Mutational analysis of a nanobody designed against heat shock cognate 70

Target, heat shock cognate 70 (Deuterostomia; possibly a single domain): MVSEAEKYKNEDEAQKQRIGAKNALESYAYNMKSTMEDDKMKNKVSEDARKTVIDKCAEAVDWLDKNQTAEKDEFEYQHKKLEKVCQPIITKLYQAGGTPEGGMPSGMPGGGMPVGFAGTT

Starting binder, a 119-residue nanobody (VHH): EVQLVESGGGLVQPGGSLRLSCAASGFLFHLYSMSWVRQAPGKGLEWVSYINHNGGTTNYADSVKGRFTISRDNSKNTLYLQMNSLRAEDTASYYCARDRYSRGEFDVWGQGTLVTVSS

Co-folded model of the target and the binder:
Amino acid sequence: MVSEAEKYKNEDEAQKQRIGAKNALESYAYNMKSTMEDDKMKNKVSEDARKTVIDKCAEAVDWLDKNQTAEKDEFEYQHKKLEKVCQPIITKLYQAGGTPEGGMPSGMPGGGMPVGFAGTT
Amino acid sequence: EVQLVESGGGLVQPGGSLRLSCAASGFLFHLYSMSWVRQAPGKGLEWVSYINHNGGTTNYADSVKGRFTISRDNSKNTLYLQMNSLRAEDTASYYCARDRYSRGEFDVWGQGTLVTVSS
């Protein structure tokens, strides 16, 4: 029989997994968006592909904002949905460039930013 | 309800400093990039500064670069604009705005806070 203490521990573990799935979707969305906003990607990915990824990541972020109480499986579904759009574009980029996937931060220094509206509005 | 509320505007002499705040509510602030936009009396909108969701990337209009600093505190749901070395041409209503696509398509705006730089 599961003790009361063990029952609370199992509920806590389920909540940790839910939050983990939420954070994984959030991190994936930001990583993909940042990768496509990087100036170095301008010549490696078509404008249409970059816009598609950025827009889908923004949609995932909006979904996260509106669905803060979603269950683990809902977060995982959204994550897989976003991957389905983003992964073919990323795979093509890495096949063409030979750059290691996923572990590379898009850690551009702030200079010469193409994202945002430095000097435009 | 999604809401942005600016504060910290006022009357200041040339060369002075002000710090603007923007309190965000009704959405997960840490998910979104933000900008400051200003409008001088009788003029159009002018973008001032941008900050990404975690503060790792910032950008400034040339007219304010070196004088203004954008920052955010995601634990307090607050965006800031530190304005130093203020000039008469900085006189404007200052708005914080949510930049959903990081390309100046602002979907949520505050009511604005007036900054007047005058002798």

The site examined was a helical surface spanning target E26 to E37 and K51 to D65. All structures and binding outcomes were predicted in silico, and none was measured. Residues are numbered sequentially along each chain, without an antibody numbering scheme. Each design was made by mutating the incumbent, the best binder up to that point. The first incumbent was the starting nanobody, which could not be placed on the target with confidence.

Design 1. R100→K was made in CDR3, where the arginine had no assignable contacts. In simulations of the complex, the variant was predicted to bind more favorably, and it became the incumbent. K100 packed against target D62 and formed a salt bridge with it. Both side chains are positive, so the advantage may have come from lysine's smaller head group fitting better.

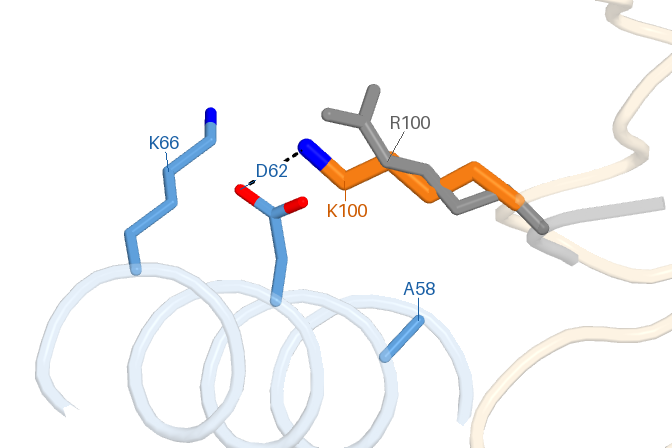
R100→K with target A58, D62 and K66, showing the old side chain in gray, the new one in orange and target residues in blue. Throughout, dashed lines are the polar contacts of just the one model drawn; the text goes by what most predictions agree on, which may be fewer bonds.

Design 2. N59→S in CDR2 was combined with R103→S and F106→I in CDR3. Only R103 had steady contacts, forming a salt bridge with target D55 while lying near the like charge of target K51. Predicted binding strongly favored the incumbent. The variant had no reliable pose, plausibly because serine could not replace the salt bridge.

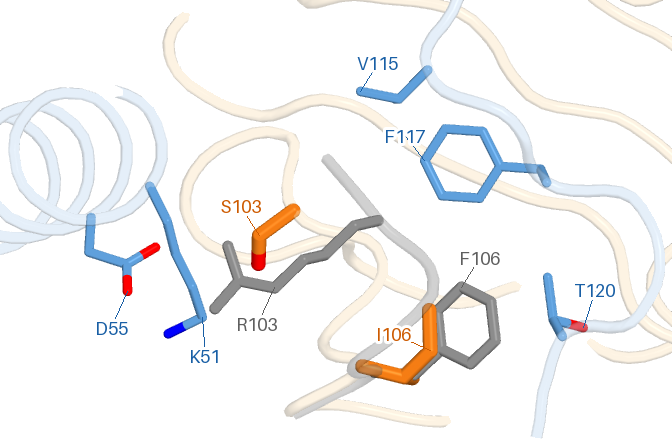
R103→S and F106→I with target K51, D55 and F117.

Design 3. L31→I (CDR1) accompanied R98→K (CDR3). L31 had packed on target E26, V61 and D65 and made a backbone hydrogen bond to target Y30, while R98 only grazed target D62. The variant's modelled binding was judged far worse, and its placement was uncertain. Isoleucine branches closer to the backbone and may have fitted poorly, although R98→K could also have been responsible.

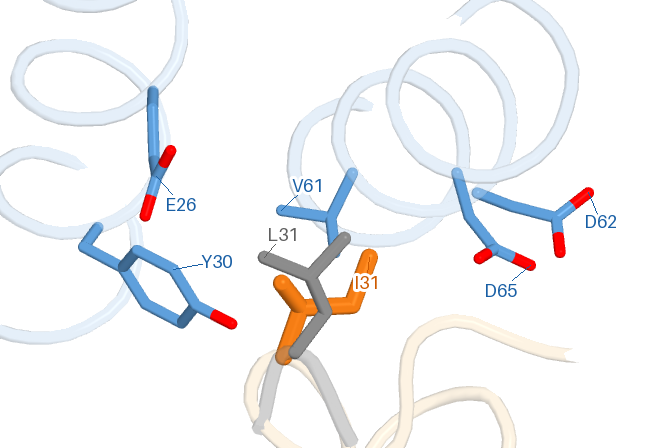
L31→I with target E26, Y30, V61 and D65.

Design 4. CDR3 received D99→Y, S102→T and R103→Y. D99 had no steady partner, S102 hydrogen-bonded to target K33, and R103 paired with target D55. The variant was predicted to bind much less favorably than the incumbent. No dependable complex emerged, and the missing positive charge at 103 was one possible cause.

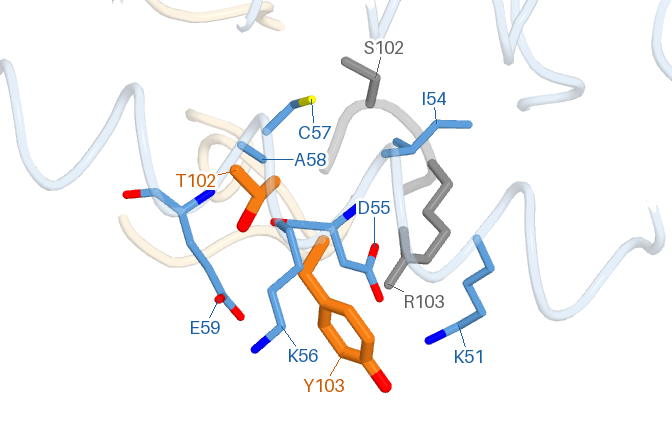
R103→Y and S102→T with target K51, I54, D55 and A58.

Design 5. L28→I, N59→I and Y101→N altered one residue in each CDR. L28 had packed on target D65 and Q68, with a backbone hydrogen bond to the former. Y101 had rested on target D55 and A58, and N59 had no stable contact. The predicted advantage went to the incumbent by a wide margin. The variant's pose was unresolved, perhaps because asparagine could not cover the helix as the ring had.

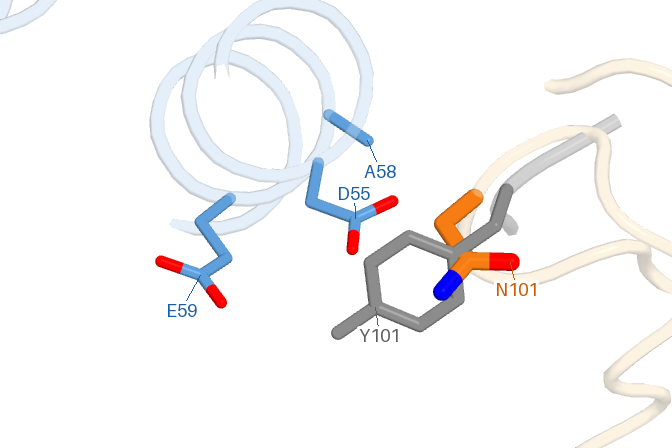
Y101→N with target D55, A58 and E59.

Design 6. Y32→N (CDR1) was joined by D99→L and R103→F. Y32 had hydrogen-bonded to target D62 and D65 and packed on the latter. R103 had bridged to target D55, whereas D99 lacked a partner. Computed binding was rated far poorer than the incumbent's, with no trustworthy pose. Shortening one side chain and neutralizing another probably weakened the hold on these three aspartates.

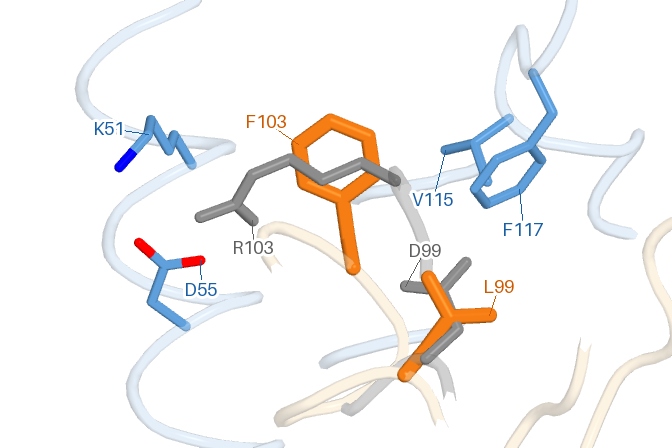
R103→F and D99→L with target K51, D55 and F117.

Design 7. N59→F and D99→T replaced two residues without steady target contacts. The variant was computed to bind far less favorably than the incumbent and could not be positioned reliably. The contacts did not explain this, though either residue might have supported loop shape.

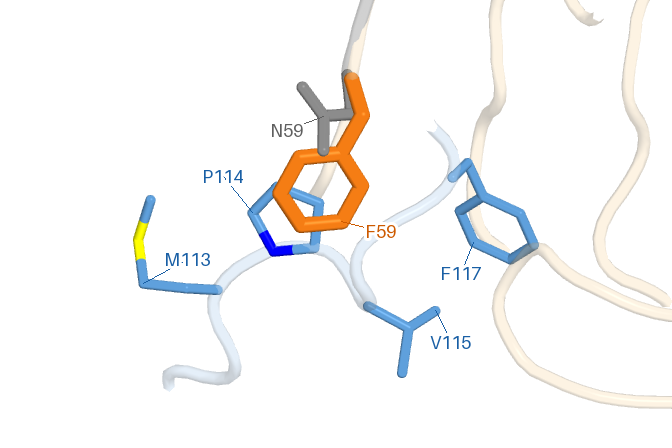
N59→F with target M113, P114, V115 and F117.

Design 8. L28→I was paired with F106→V. L28 had lain against target D65 and Q68, while F106 had no lasting contact. In predicted binding, the incumbent held the advantage. The variant's pose was uncertain. Branching next to the backbone might have disturbed either loop, but the two effects were not separated.

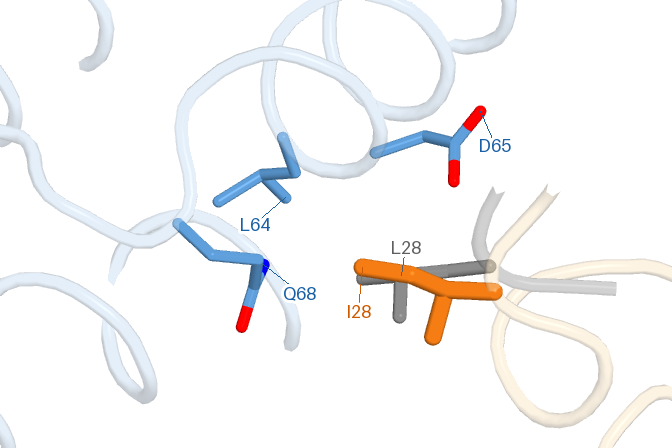
L28→I with target L64, D65 and Q68.

Design 9. L28→M changed the same contact with target D65 and Q68, and D99→G removed a side chain with no steady partner. The variant's computed binding was judged much worse, and no clear pose was found. Glycine may have loosened CDR3, or methionine may have fitted poorly.

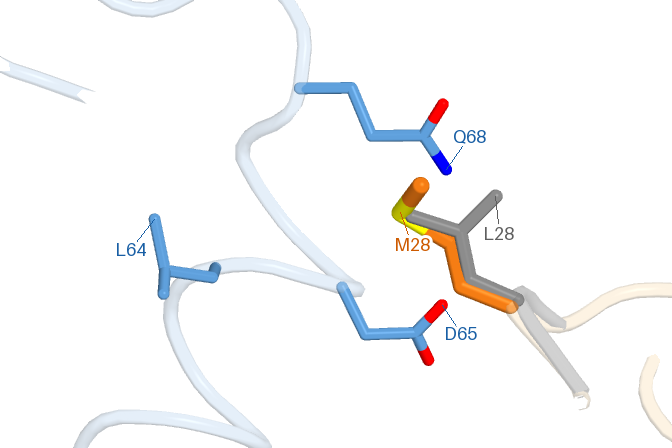
L28→M with target L64, D65 and Q68.

Design 10. Y50→H (CDR2) was made with R103→Y and G104→Y (CDR3). Of the three original residues, only R103 engaged the target steadily, at D55. Simulations predicted that the variant would bind much less favorably than the incumbent and gave it no settled position. The lost salt bridge and the added bulk in CDR3 were both candidate causes.

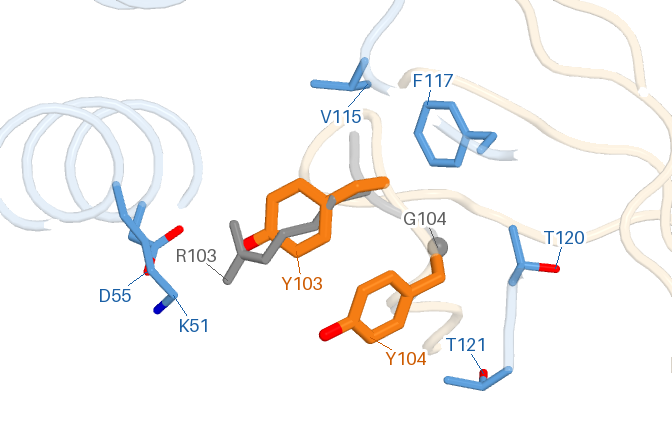
R103→Y and G104→Y with target K51, D55 and F117.

Design 11. Y50→E alone replaced a tyrosine that made no steady target contact. The modelled comparison of binding went heavily to the incumbent, and the variant lacked a credible pose. No lost contact accounted for this. The ring may have supported the neighboring loops, or the acidic site may have repelled the glutamate.

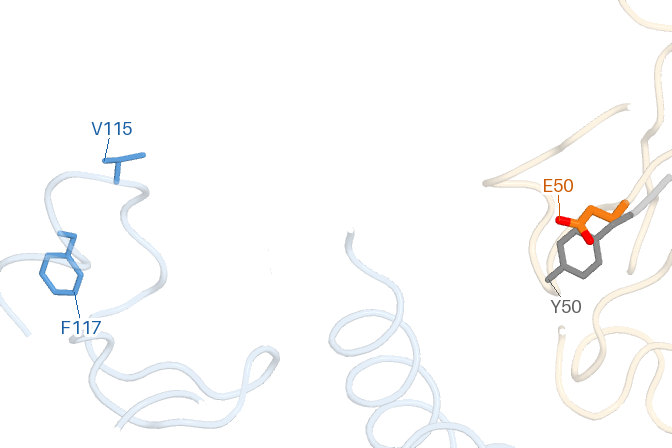
Y50→E with target V115 and F117.

Design 12. L28→F, Y32→H and S102→A changed residues that had touched target D65 and Q68, target D62 and D65, and target K33, respectively. Predicted binding was assessed as far weaker than the incumbent's, with no well-defined complex. Removing two hydrogen-bonding hydroxyls may have contributed.

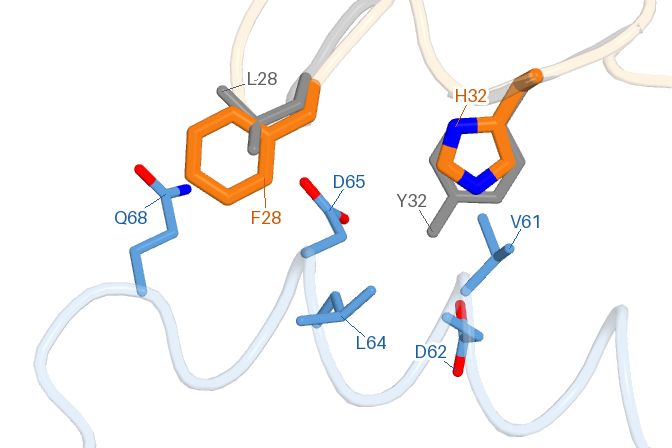
L28→F and Y32→H with target V61, D62, D65 and Q68.

Design 13. Y32→R was combined with H53→S (CDR2). Y32 had hydrogen-bonded to target D62 and D65, and H53 had packed on target Y30. The variant was predicted to bind more favorably and became the incumbent. R32 packed on target V61 and formed salt bridges with both aspartates, while S53 hydrogen-bonded to target S34 and E37. The pose shifted, bringing binder L28 onto target L64 and binder N54 onto target Y30. Binder L31 lost its hydrogen bond to target Y30 and its packing on target D65, and binder K100 no longer packed on target D62. Charge pairing by R32 plausibly helped, although neither mutation was tested alone.

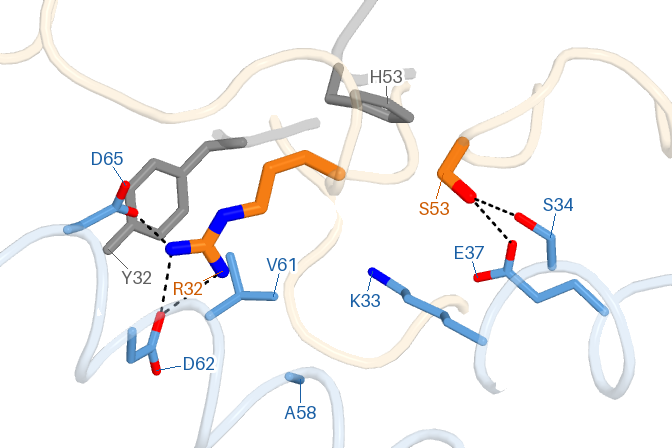
Y32→R and H53→S with target S34, E37, V61, D62 and D65.

Design 14. R32→Y and S102→T were introduced together. R32 had bridged target D62 and D65, and S102 had by then come to hydrogen-bond with target E37. The incumbent had a large advantage in predicted binding, and the variant could not be placed securely. Losing two salt bridges was a likely factor, but threonine's extra methyl group may also have interfered.

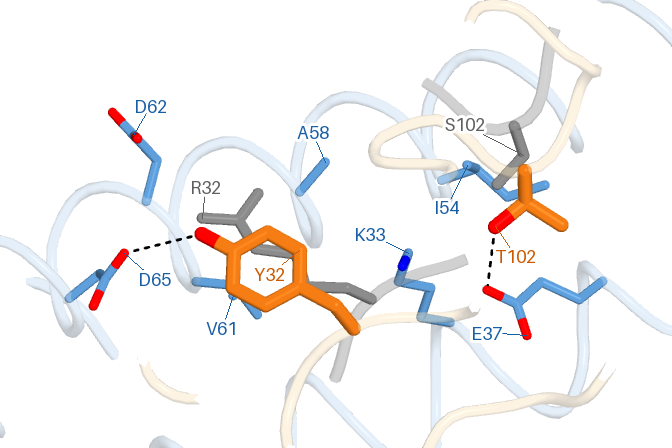
R32→Y and S102→T with target E37, V61, D62 and D65.

Design 15. F27→Y (CDR1) accompanied Y101→G. F27 had only brushed target D65, whereas Y101 had packed on target D55 and A58. Modelled binding was judged far worse than the incumbent's, and the pose was indeterminate. As in design 5, loss of the ring at 101 was a plausible cause.

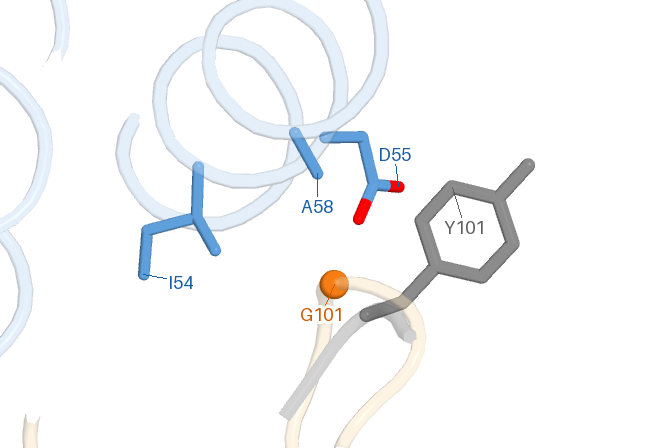
Y101→G with target I54, D55 and A58.

Design 16. L28→S and H30→Y in CDR1 were made with S53→H. L28 had packed on target E26 and L64, with a backbone hydrogen bond to target D65. H30 had rested on target Y30, and S53 had hydrogen-bonded to target S34 and E37. In simulations, the variant was predicted to bind far more favorably, and it became the incumbent. S28 kept the backbone bond and added a side-chain bond to target D65. Binder Y30 packed on target Y30 and hydrogen-bonded to target E26. The restored H53 packed on target Y30, K33 and S34, hydrogen-bonding to that serine and to the tyrosine's backbone. Binder N54 also gained a bond to target S34. The gain probably reflected hydroxyls meeting carboxylates together with broader ring packing, with no single mutation isolated.

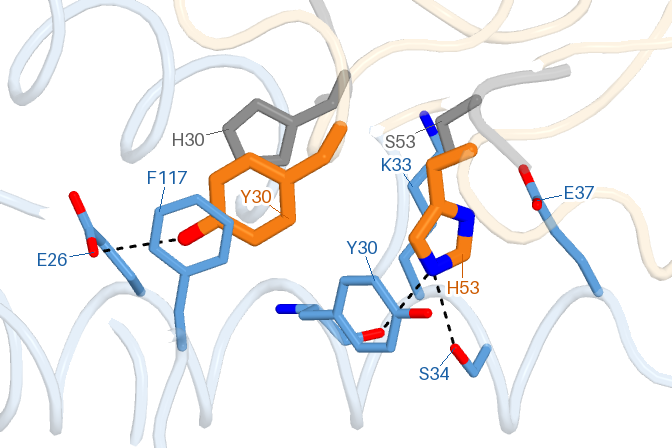
S53→H and H30→Y with target E26, Y30, K33 and S34.

Design 17. Y30→D and S33→G were made in CDR1. Binder Y30 had engaged target E26 and Y30, and S33 had hydrogen-bonded to target K33. Computed binding favored the incumbent by a large margin, with no reliable pose for the variant. Aspartate likely sacrificed ring packing and repelled target E26, while glycine had no hydroxyl to offer.

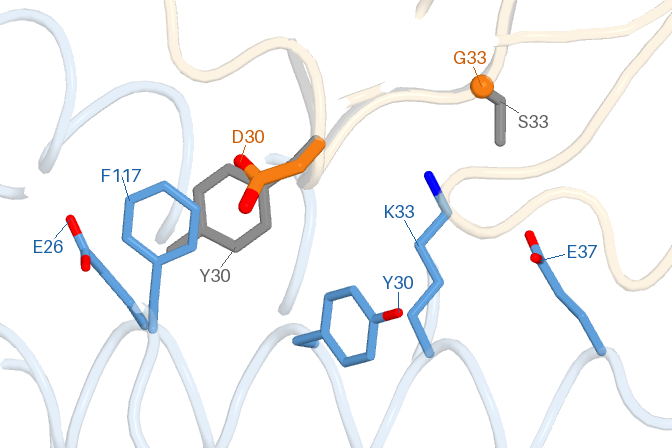
Y30→D and S33→G with target E26, Y30 and K33.

Design 18. Y30→K was paired with N52→Y (CDR2). Binder Y30 had contacted target E26 and Y30, and N52 had hydrogen-bonded to target E37. The variant's predicted binding was judged much poorer, and its position was unresolved. Lysine's charge suited target E26 in principle, but the missing ring or crowding at 52 may have outweighed it.

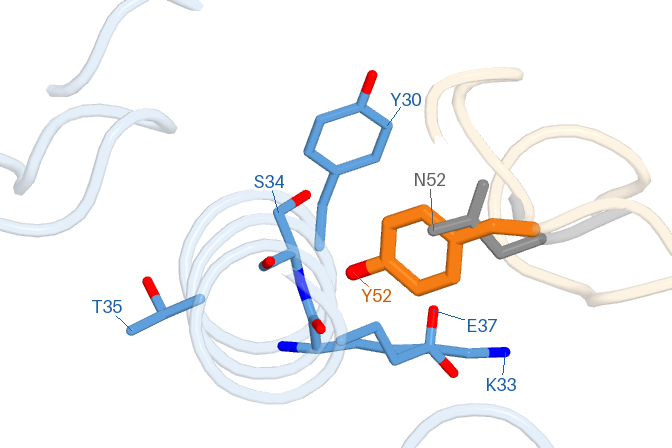
N52→Y with target Y30, K33, S34 and E37.

Design 19. N52→D and R103→G altered a hydrogen bond to target E37 and a residue that packed on target K51 and bridged to target D55. The variant was computed to bind far less favorably than the incumbent, without a dependable pose. Aspartate probably repelled target E37, and glycine could not supply the salt bridge.

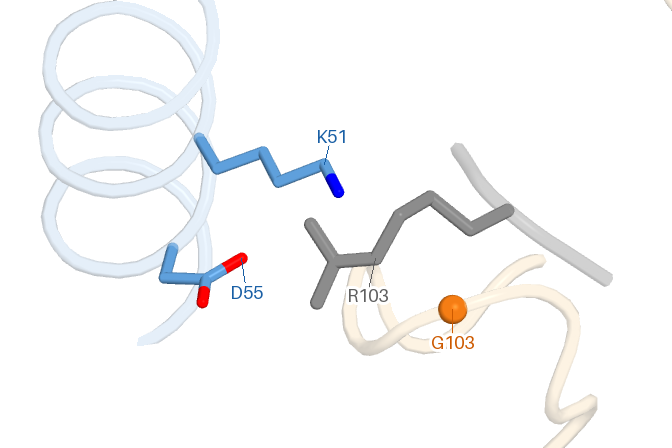
R103→G with target K51 and D55.

The best binder overall was design 16, which carried L28→S, H30→Y, Y32→R and R100→K. It was predicted to bind far better than the starting nanobody, through a confidently modelled interface.

Final sequence: EVQLVESGGGLVQPGGSLRLSCAASGFSFYLRSMSWVRQAPGKGLEWVSYINHNGGTTNYADSVKGRFTISRDNSKNTLYLQMNSLRAEDTASYYCARDKYSRGEFDVWGQGTLVTVSS

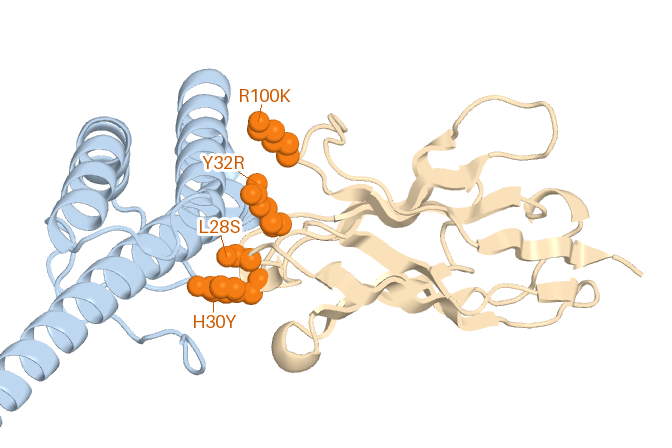
The final complex, with the target in pale blue, the binder in pale orange and side chains that differ from the start as orange spheres.

The predictions favored positive side chains facing the target's aspartates: R32 at target D62 and D65, K100 at target D62, and R103 at target D55. They favored rings at binder positions 30 and 53 against target Y30, a tyrosine at 101 over target A58, and leucine at 31 against target Y30 and V61. Neutral hydrogen-bonding groups completed the interface, with S28 at target D65, S33 at target K33, N54 at target S34, and Y50, N52, T57 and S102 around target E37. Binder D107 remained near target D62, an untested like-charge pairing.

The predictions disfavored designs that removed R103, stripped the ring from 30 or 101, or introduced acids at 30, 50 or 52. Designs that changed N59, D99 or F106 also fared poorly, although these residues lacked steady contacts. Only R100→K and Y50→E were tested singly, so the other preferences were inferred from combinations.